Designing a nanobody against a Methylobacter YbaB/EbfC protein

The target is a YbaB/EbfC family nucleoid-associated protein from Methylobacter: MKGNFMLKPKSKKKMNPQELGKIYKRQLDQAKQEFEQLEFPCESEGGEVKVVLTGRREIKTLTLAPEIMQGEKDRAEGLIIAVINQALTTVRDANIQLTDAVAKKFNAQYG

The starting binder is a nanobody of 113 residues: QVQLVESGGGLVQPGRSLRLSCAASGYIFGNPPMAWYRQAPGKQRELVASILLASFTDYADSVKGRFTISRDNGKNTVYLQMNSLKPEDTAVYYCNVVATNYWGQGTQVTVSS

Backbone model:
Amino acid sequence: MKGNFMLKPKSKKKMNPQELGKIYKRQLDQAKQEFEQLEFPCESEGGEVKVVLTGRREIKTLTLAPEIMQGEKDRAEGLIIAVINQALTTVRDANIQLTDAVAKKFNAQYG
Amino acid sequence: QVQLVESGGGLVQPGRSLRLSCAASGYIFGNPPMAWYRQAPGKQRELVASILLASFTDYADSVKGRFTISRDNGKNTVYLQMNSLKPEDTAVYYCNVVATNYWGQGTQVTVSS
Repeated sequence: MKGNFMLKPKSKKKMNPQELGKIYKRQLDQAKQEFEQLEFPCESEGGEVKVVLTGRREIKTLTLAPEIMQGEKDRAEGLIIAVINQALTTVRDANIQLTDAVAKKFNAQYG
Repeated sequence: QVQLVESGGGLVQPGRSLRLSCAASGYIFGNPPMAWYRQAPGKQRELVASILLASFTDYADSVKGRFTISRDNGKNTVYLQMNSLKPEDTAVYYCNVVATNYWGQGTQVTVSS
């Protein structure tokens, strides 16, 4: 035989829902703390405006090329707003991916 | 400016291994989430592997168990170790800062007899 049977996955440790909830919260909190220290660069198409956001959604740096400081006020403001909003979107999307990854890892371990 | 440069591609026989590198430079601070994508001729670019945090990696089903993404924070470099290569792994491989438009120029991997 008996070596030609398909091996079944091992049974996972059974834990009560309260214990599982505490483990999940710890894993999520750990990942969030690490995520908050990540840095996300973003720049305008021509590189005239550059920003770095943290995973806490805080602006760490904002860099403006001299050309933008010498140009039209409305254009400069528009580029700055666009770059910051893009950076915020980047951080949000990365955070969603991390939250999903935490859930997948937890389910693979305990689900 | 942020620059990503891939290297390590080449022509190899099926079953062999390659290790791709993605060196990041510019004003990248810390360890942003990174990913490898690939694009075969006539196909859309697809996610191969991602590393969001040190303990959070993910892989396309077609490469699980064969490919490993890793990073060396001291060198600002992300790696893709590709073992047991198959002809269907033939593609241009790109690295990317996750959720951004920062891409490298790509490195060609060809797996053929």

The site combines a strand surface, around target E39 to E43, K50 and V52, with helical surfaces around target A31 to Q37 and Q86 to A108. The binder's CDR1 loop lies mainly along the strands, CDR2 against the helices, and CDR3 reaches both. Numbering is sequential along each chain, not by an antibody scheme.

Every structure and every change in binding here comes from computation, not experiment. Each trial swaps binder residues in the baseline, meaning the best design so far.

Does binding survive F29S/S55V/F56N intact? Binder F29 rests on target E39 and V52, the S55 backbone hydrogen-bonds to target K105, and F56 lies among target A31, L98, A101, V102 and K105. No, it is predicted to weaken sharply, and the swaps are dropped. The variant cannot be placed reliably on the target. Trading large hydrophobic rings for small polar groups is a plausible cause, though no swap is tested alone.

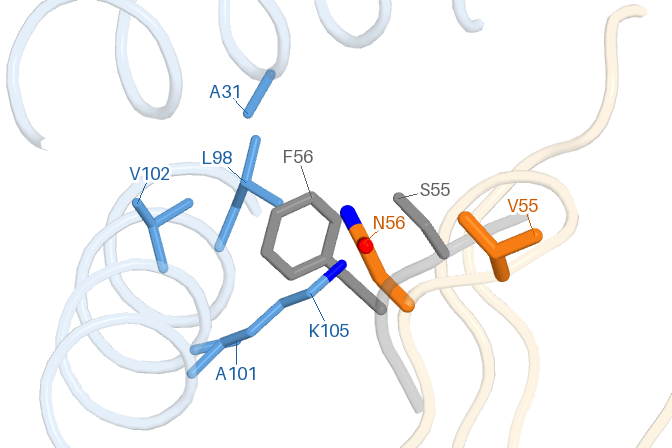
F56N and S55V laid onto the earlier design's pose near target L98, V102 and K105, with old side chains gray, new ones orange and target residues blue. Dashes in these pictures mark polar contacts in a single prediction; the discussion ignores those that don't recur across predictions.

Would G30P/L53I/F56N disrupt binding? Binder G30 grazes target E39, L53 touches target A31, E34, L38 and L98, and F56 covers the patch around target L98 and V102. Yes, the predicted disruption is severe, again with no trustworthy placement. Both trials share F56N, which suggests that a polar amide suits this greasy patch poorly, but the other swaps could also be responsible.

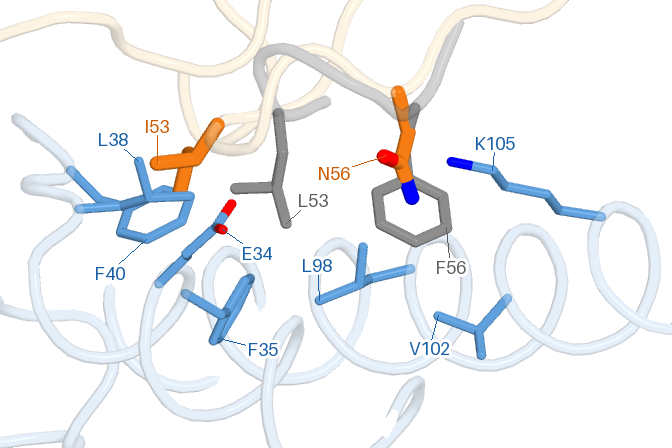
L53I and F56N laid onto the earlier design's pose near target E34, L38, L98 and V102.

Does T100S confer improved recognition of the target? Binder T100, in CDR3, only brushes target P41 and T90. No, predicted recognition worsens, and the starting design remains the baseline. The binder's position becomes uncertain, and such faint contacts do not explain why losing a methyl group matters.

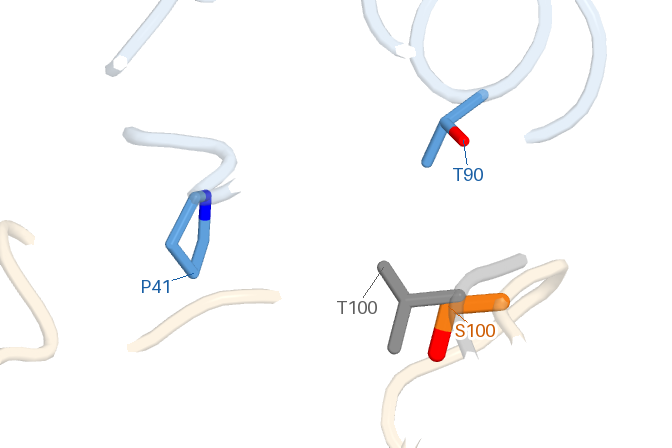
T100S beside target P41 and T90.

Does P32T/L52F/F56L help or hurt? Binder P32 skims target E39, L52 leans on target Q97 and L98, and F56 spans the helical patch from target A31 to K105. It helps greatly in the prediction, and all three swaps enter the baseline. T32 hydrogen-bonds to the target E39 backbone, F52 adds target L38 to its contacts, and L56 sits on target L98 and V102. Binder N31 also pairs backbone to backbone with target E39, although L53 loses target A31 and L98, and S55 loses its hydrogen bond. The gain may come from fastening CDR1 to the strand edge while keeping CDR2 hydrophobic, but the credit cannot be divided.

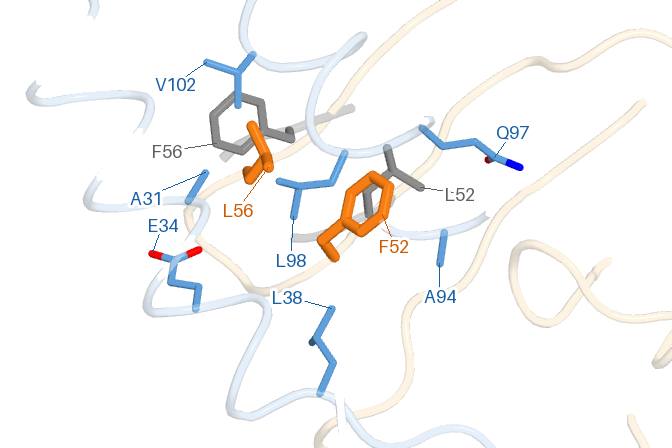
F56L and L52F near target L38, Q97, L98 and V102.

Does binding survive T100S intact on this new baseline? Binder T100 still makes only glancing contact with target P41 and T90. Yes, and it is predicted to improve, so S100 is kept. The serine just brushes target T90, which does not account for the gain. The same swap hurt earlier, so its effect seems to depend on the surrounding design.

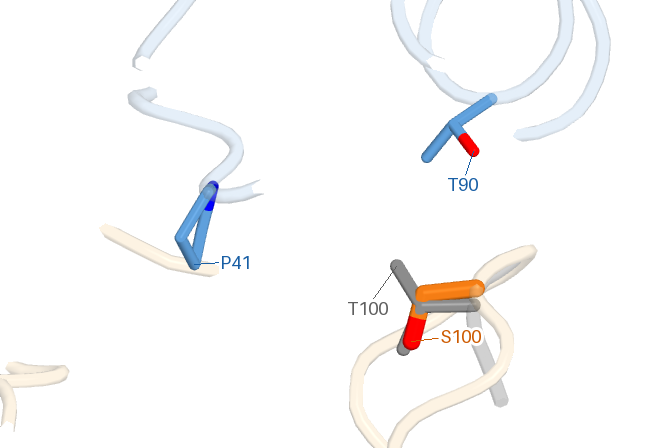
T100S near target P41 and T90.

Would Y102R disrupt binding? Binder Y102 lies across target P41, C42 and E43 and hydrogen-bonds to E43. Yes, predicted binding suffers, and the tyrosine stays. R102 bonds to the target E43 backbone but gives up the ring's close fit, and binder Y27 loses its bond to target E39. Despite new contacts elsewhere, a flexible charged chain seems a poor substitute for a flat ring here.

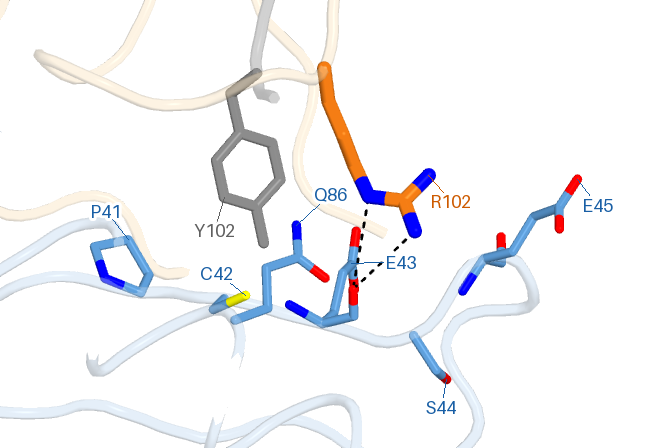
Y102R beside target P41, C42 and E43.

Does L53T confer improved recognition? Binder L53 now rests only on target L38. Yes, predicted recognition improves, and T53 joins the baseline. The threonine sits against target E34 and hydrogen-bonds to it. A small hydroxyl side chain probably serves this acidic neighbor better than a leucine with little left to cover.

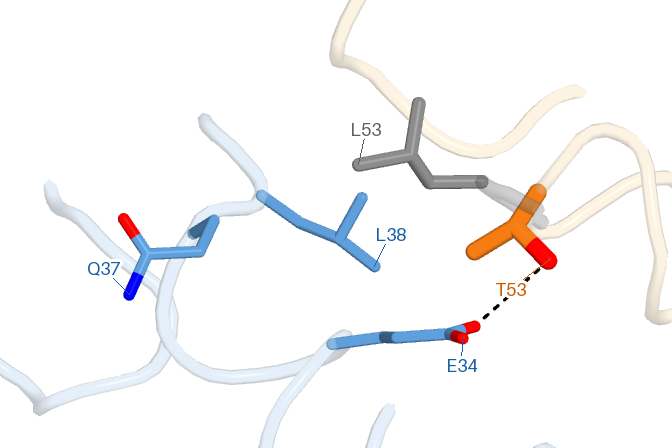
L53T near target E34, Q37 and L38.

Does N31K/P33Y/A99H help or hurt? Binder N31 pairs with the target E39 backbone, P33 nestles against target L38 and F40, and A99 touches target T90, D93 and A94, with a backbone bond to T90. It is predicted to hurt badly and is discarded. K31 keeps the pairing, and Y33 and H99 both hydrogen-bond to target Q97. But Y33 leaves target L38 and F40, and the backbone bond to target T90 disappears. Bulky residues may fit poorly where compact ones sat.

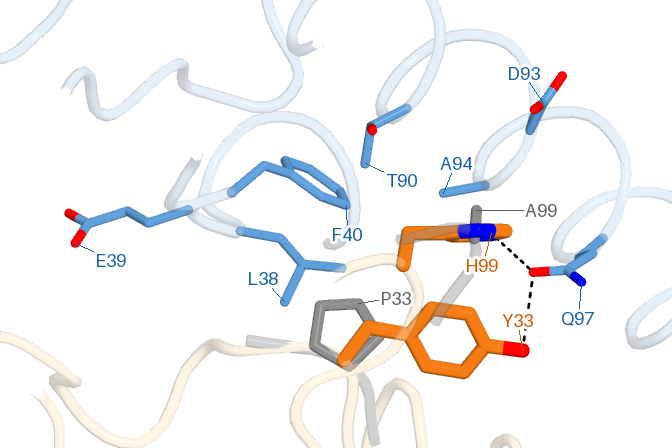
A99H and P33Y near target L38, F40, T90 and Q97.

Does binding survive N101L intact? Binder N101 makes only faint contact with target Q86. Yes, it is predicted to be about the same, and the baseline stands. L101 settles against target Q86 while binder Y102 loses some contact with target P41 and E43, so gain and loss may cancel.

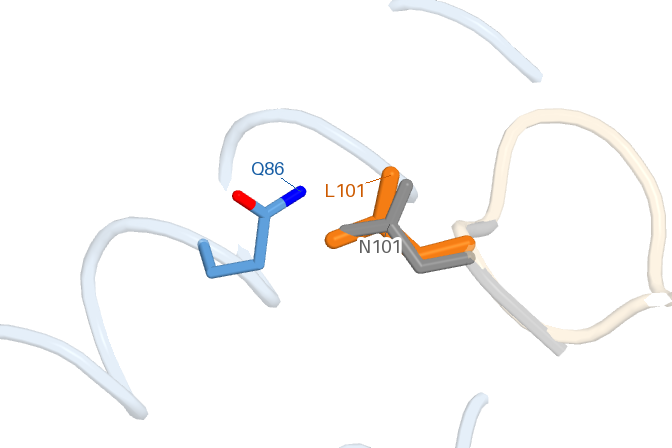
N101L beside target Q86.

Would N31Q disrupt binding? Binder N31 lies against target E39, their backbones hydrogen-bonded. No, predicted binding looks undisturbed, though no better, so the swap is not kept. Q31 preserves both interactions, as expected when the bond belongs to the main chain.

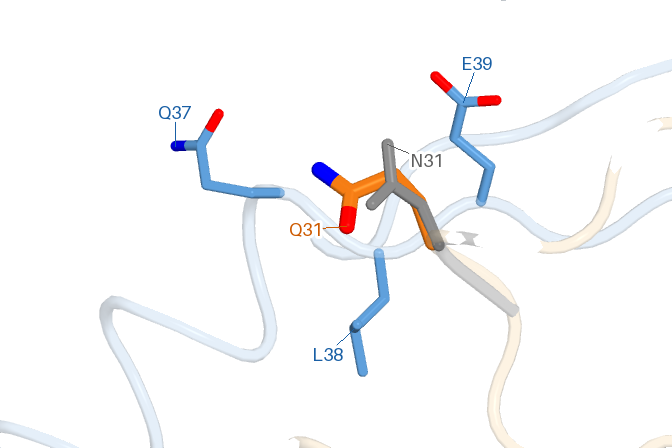
N31Q near target Q37, L38 and E39.

Does N31R confer improved recognition? Again the old asparagine touches target E39 and pairs with its backbone. No, predicted recognition is essentially unaffected, and N31 stays. R31 makes the same contacts and no salt bridge. Merely placing a positive charge near a glutamate appears to earn nothing.

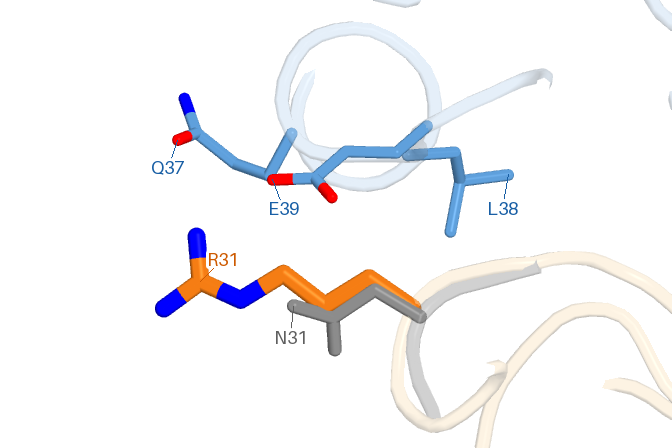
N31R near target Q37, L38 and E39.

Does Y27A/N31K/D58S help or hurt? Binder Y27 hydrogen-bonds to target E39 and covers target P41 and V52, N31 pairs with target E39, and D58 touches target A101 and forms a salt bridge with target K104. Neither, by the prediction, so the baseline holds. A27 has no lasting contact, K31 keeps the pairing, and S58 retains only target A101. Binder Y59 and D61 also let go of target K104. These links may be dispensable, or offset as binder V2 reaches target P41 and F52 reaches target L38.

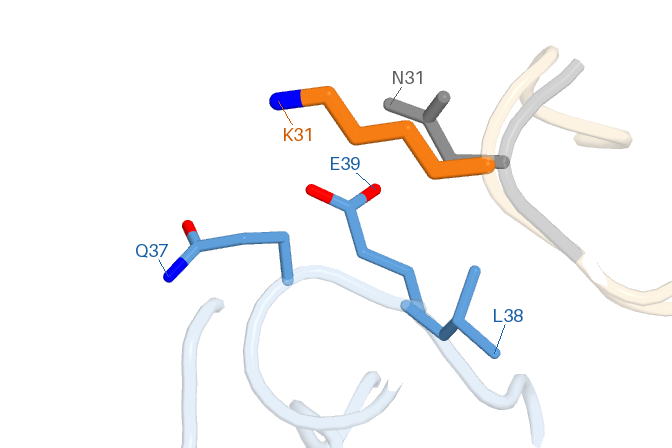
N31K near target Q37, L38 and E39.

Does binding survive F29L/P33F/D58N intact? Binder F29 rests on target P41, P33 on target L38 and F40, and D58 on target A101, with its salt bridge to target K104. No, it is predicted to weaken greatly, and the swaps are rejected. No dependable bound structure emerges. Since the salt bridge was lost without net harm in the previous trial, suspicion falls more on CDR1, especially on another large ring replacing P33.

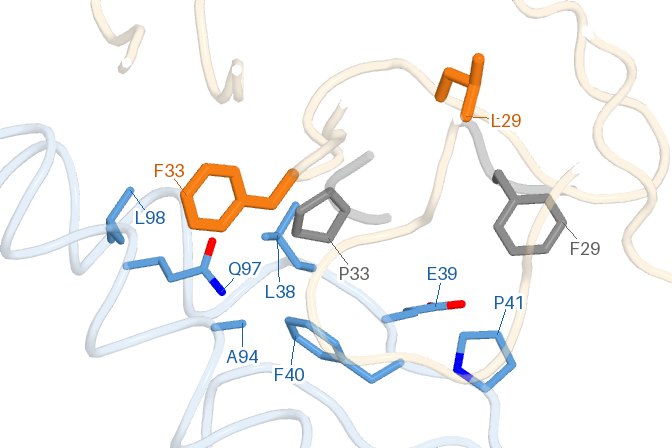
P33F and F29L near target L38, F40 and P41.

Would Y59G/A99G/N101F disrupt binding? The binder Y59 backbone bonds to target K104, A99 fits against target T90, D93 and A94, and N101 skims target Q86. Yes, the predicted loss is large, and none is kept. G59 scarcely reaches target K104, G99 keeps its backbone bond to target T90 but loses the snug fit, and F101 rests on target Q86. The glycines may both remove useful contact and loosen the loops.

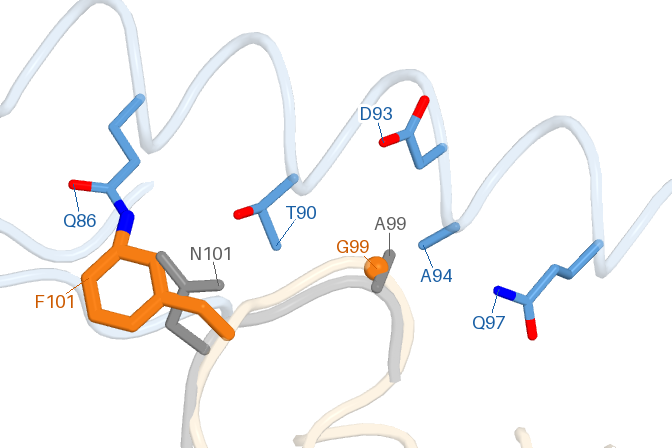
A99G and N101F near target Q86, T90, D93 and A94.

Does T32N/V98L/Y102F confer improved recognition? Binder T32 bonds to the target E39 backbone, V98 touches target A94, and Y102 covers target P41 to E43 and bonds to the E43 backbone. No, predicted recognition is much worse, and the baseline is unchanged. N32 and F102 both lose those bonds, though the ring keeps its other contacts and L98 extends to target Q97. Binder K64 also comes near the like-charged target K104. The lost bonds to the strand are a likely cause, but neither is isolated.

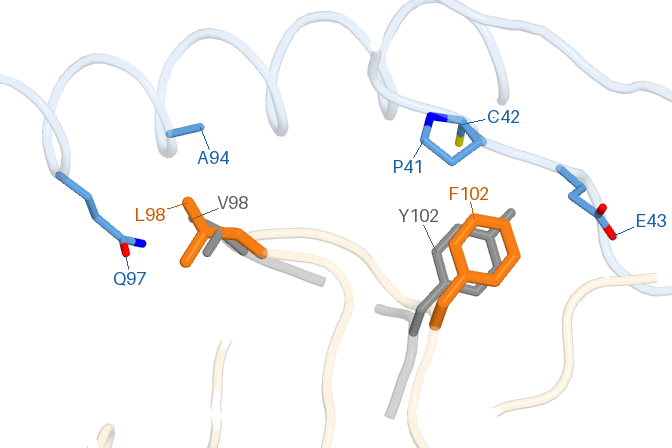
Y102F and V98L near target P41, C42, E43, A94 and Q97.

Does D58R help or hurt? Binder D58 touches target A101 and pairs its charge with target K104. It hurts in the prediction, so the aspartate stays. R58 finds a salt bridge with target D100 but sits close to the positive target K104, and binder A99 loses its bond to target T90. Since serine was tolerated in an earlier combination, repulsion or added bulk seems a likelier cause than the missing aspartate.

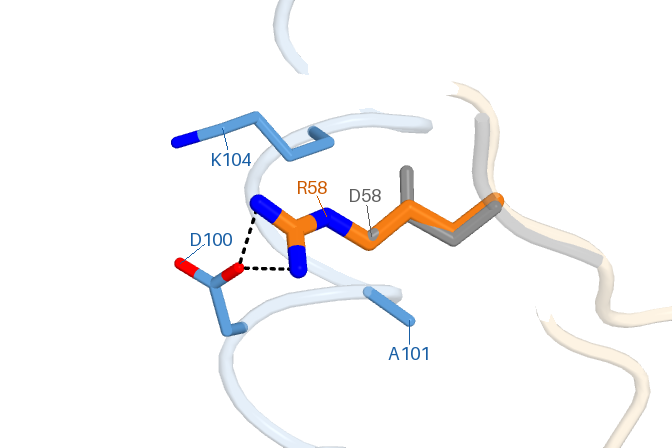
D58R beside target D100, A101 and K104.

Does binding survive Y59Q/A99K/Y102I intact? Binder Y59 and A99 make backbone bonds to target K104 and T90 respectively, A99 also touches target D93 and A94, and Y102 lies along target P41 to E43. No, it is predicted to weaken, and the swaps are dropped. Q59 and K99 keep the backbone bonds, with K99 trading target A94 for Q97. I102 reaches only target P41. Reduced coverage of the strand may contribute, echoing Y102R.

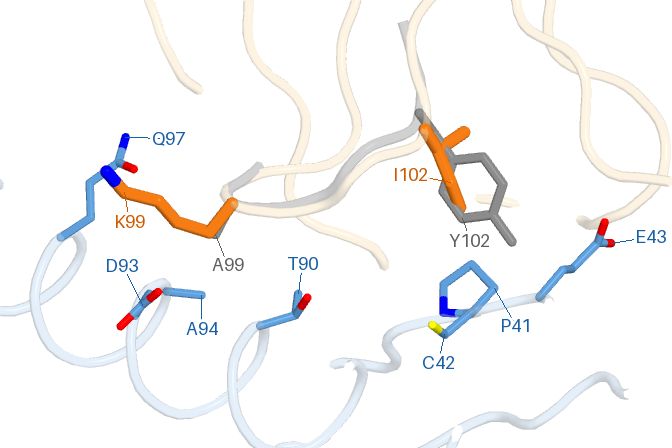
A99K and Y102I near target P41, E43, T90, D93 and Q97.

Would F29H disrupt binding? Binder F29 leans on target P41. No, predicted binding looks much the same, and F29 is retained. H29 merely grazes target E39, while binder T32 picks up target P41 and other contacts come and go. Neighbors seem able to compensate for this phenylalanine.

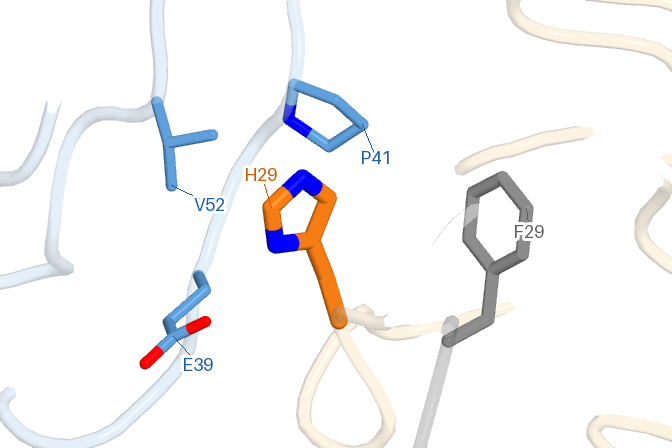
F29H near target E39, P41 and V52.

Does S55R confer improved recognition? Binder S55 lightly touches target E34 and K105. No, predicted recognition is about unchanged, and the swap is not adopted. R55 forms a salt bridge with target E34 and a backbone bond to target K105. The cost of immobilizing a long side chain and stripping away its water may cancel that benefit.

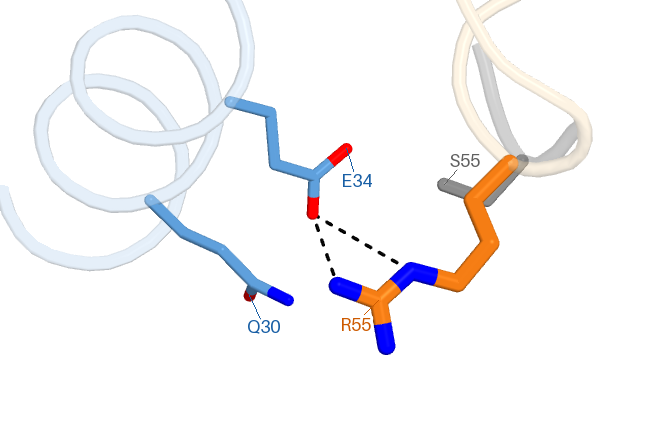
S55R near target Q30 and E34.

The best design carries P32T/L52F/L53T/F56L/T100S. It has a confidently modelled interface and is predicted to bind far better than the start.

Its sequence is: QVQLVESGGGLVQPGRSLRLSCAASGYIFGNTPMAWYRQAPGKQRELVASIFTASLTDYADSVKGRFTISRDNGKNTVYLQMNSLKPEDTAVYYCNVVASNYWGQGTQVTVSS

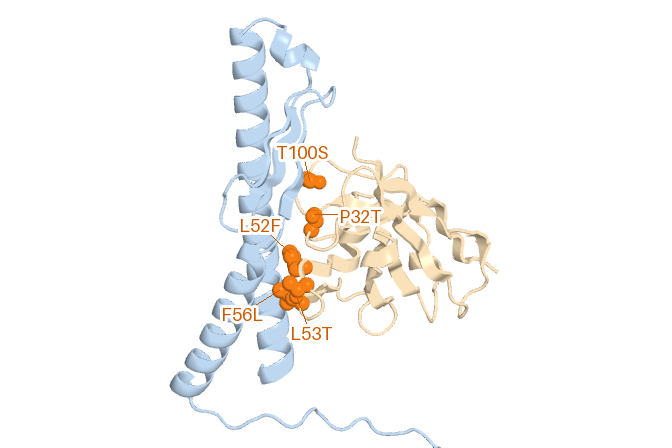
The whole final complex, with the target pale blue, the binder pale orange and the side chains that differ from the start as orange spheres.

What does this target want from a binder? Along the strand, the predictions favor hydrogen bonds to the backbone of target E39 and E43, supplied by binder T32, the main chain at position 31, and Y102, whose ring also covers target P41 and C42. On the helices, they favor hydrophobic residues at binder 52 and 56 against target L98 and its neighbors, and a small hydroxyl at 53 for target E34. Compact P33 and A99 appear to suit target L38 and F40 and target T90 to A94, although that evidence comes from combined swaps. Serine at binder 100 is favored only in the improved setting.

Binder positions 29, 31, 55 and 101 tolerate the single swaps tried, without predicted gain. The predictions argue against arginine at 58 or 102 and, less directly, against asparagine at 56, large rings at 33, glycine at 59 or 99, and losing the bonds to the strand backbone. A new salt bridge alone is no reason to expect tighter binding.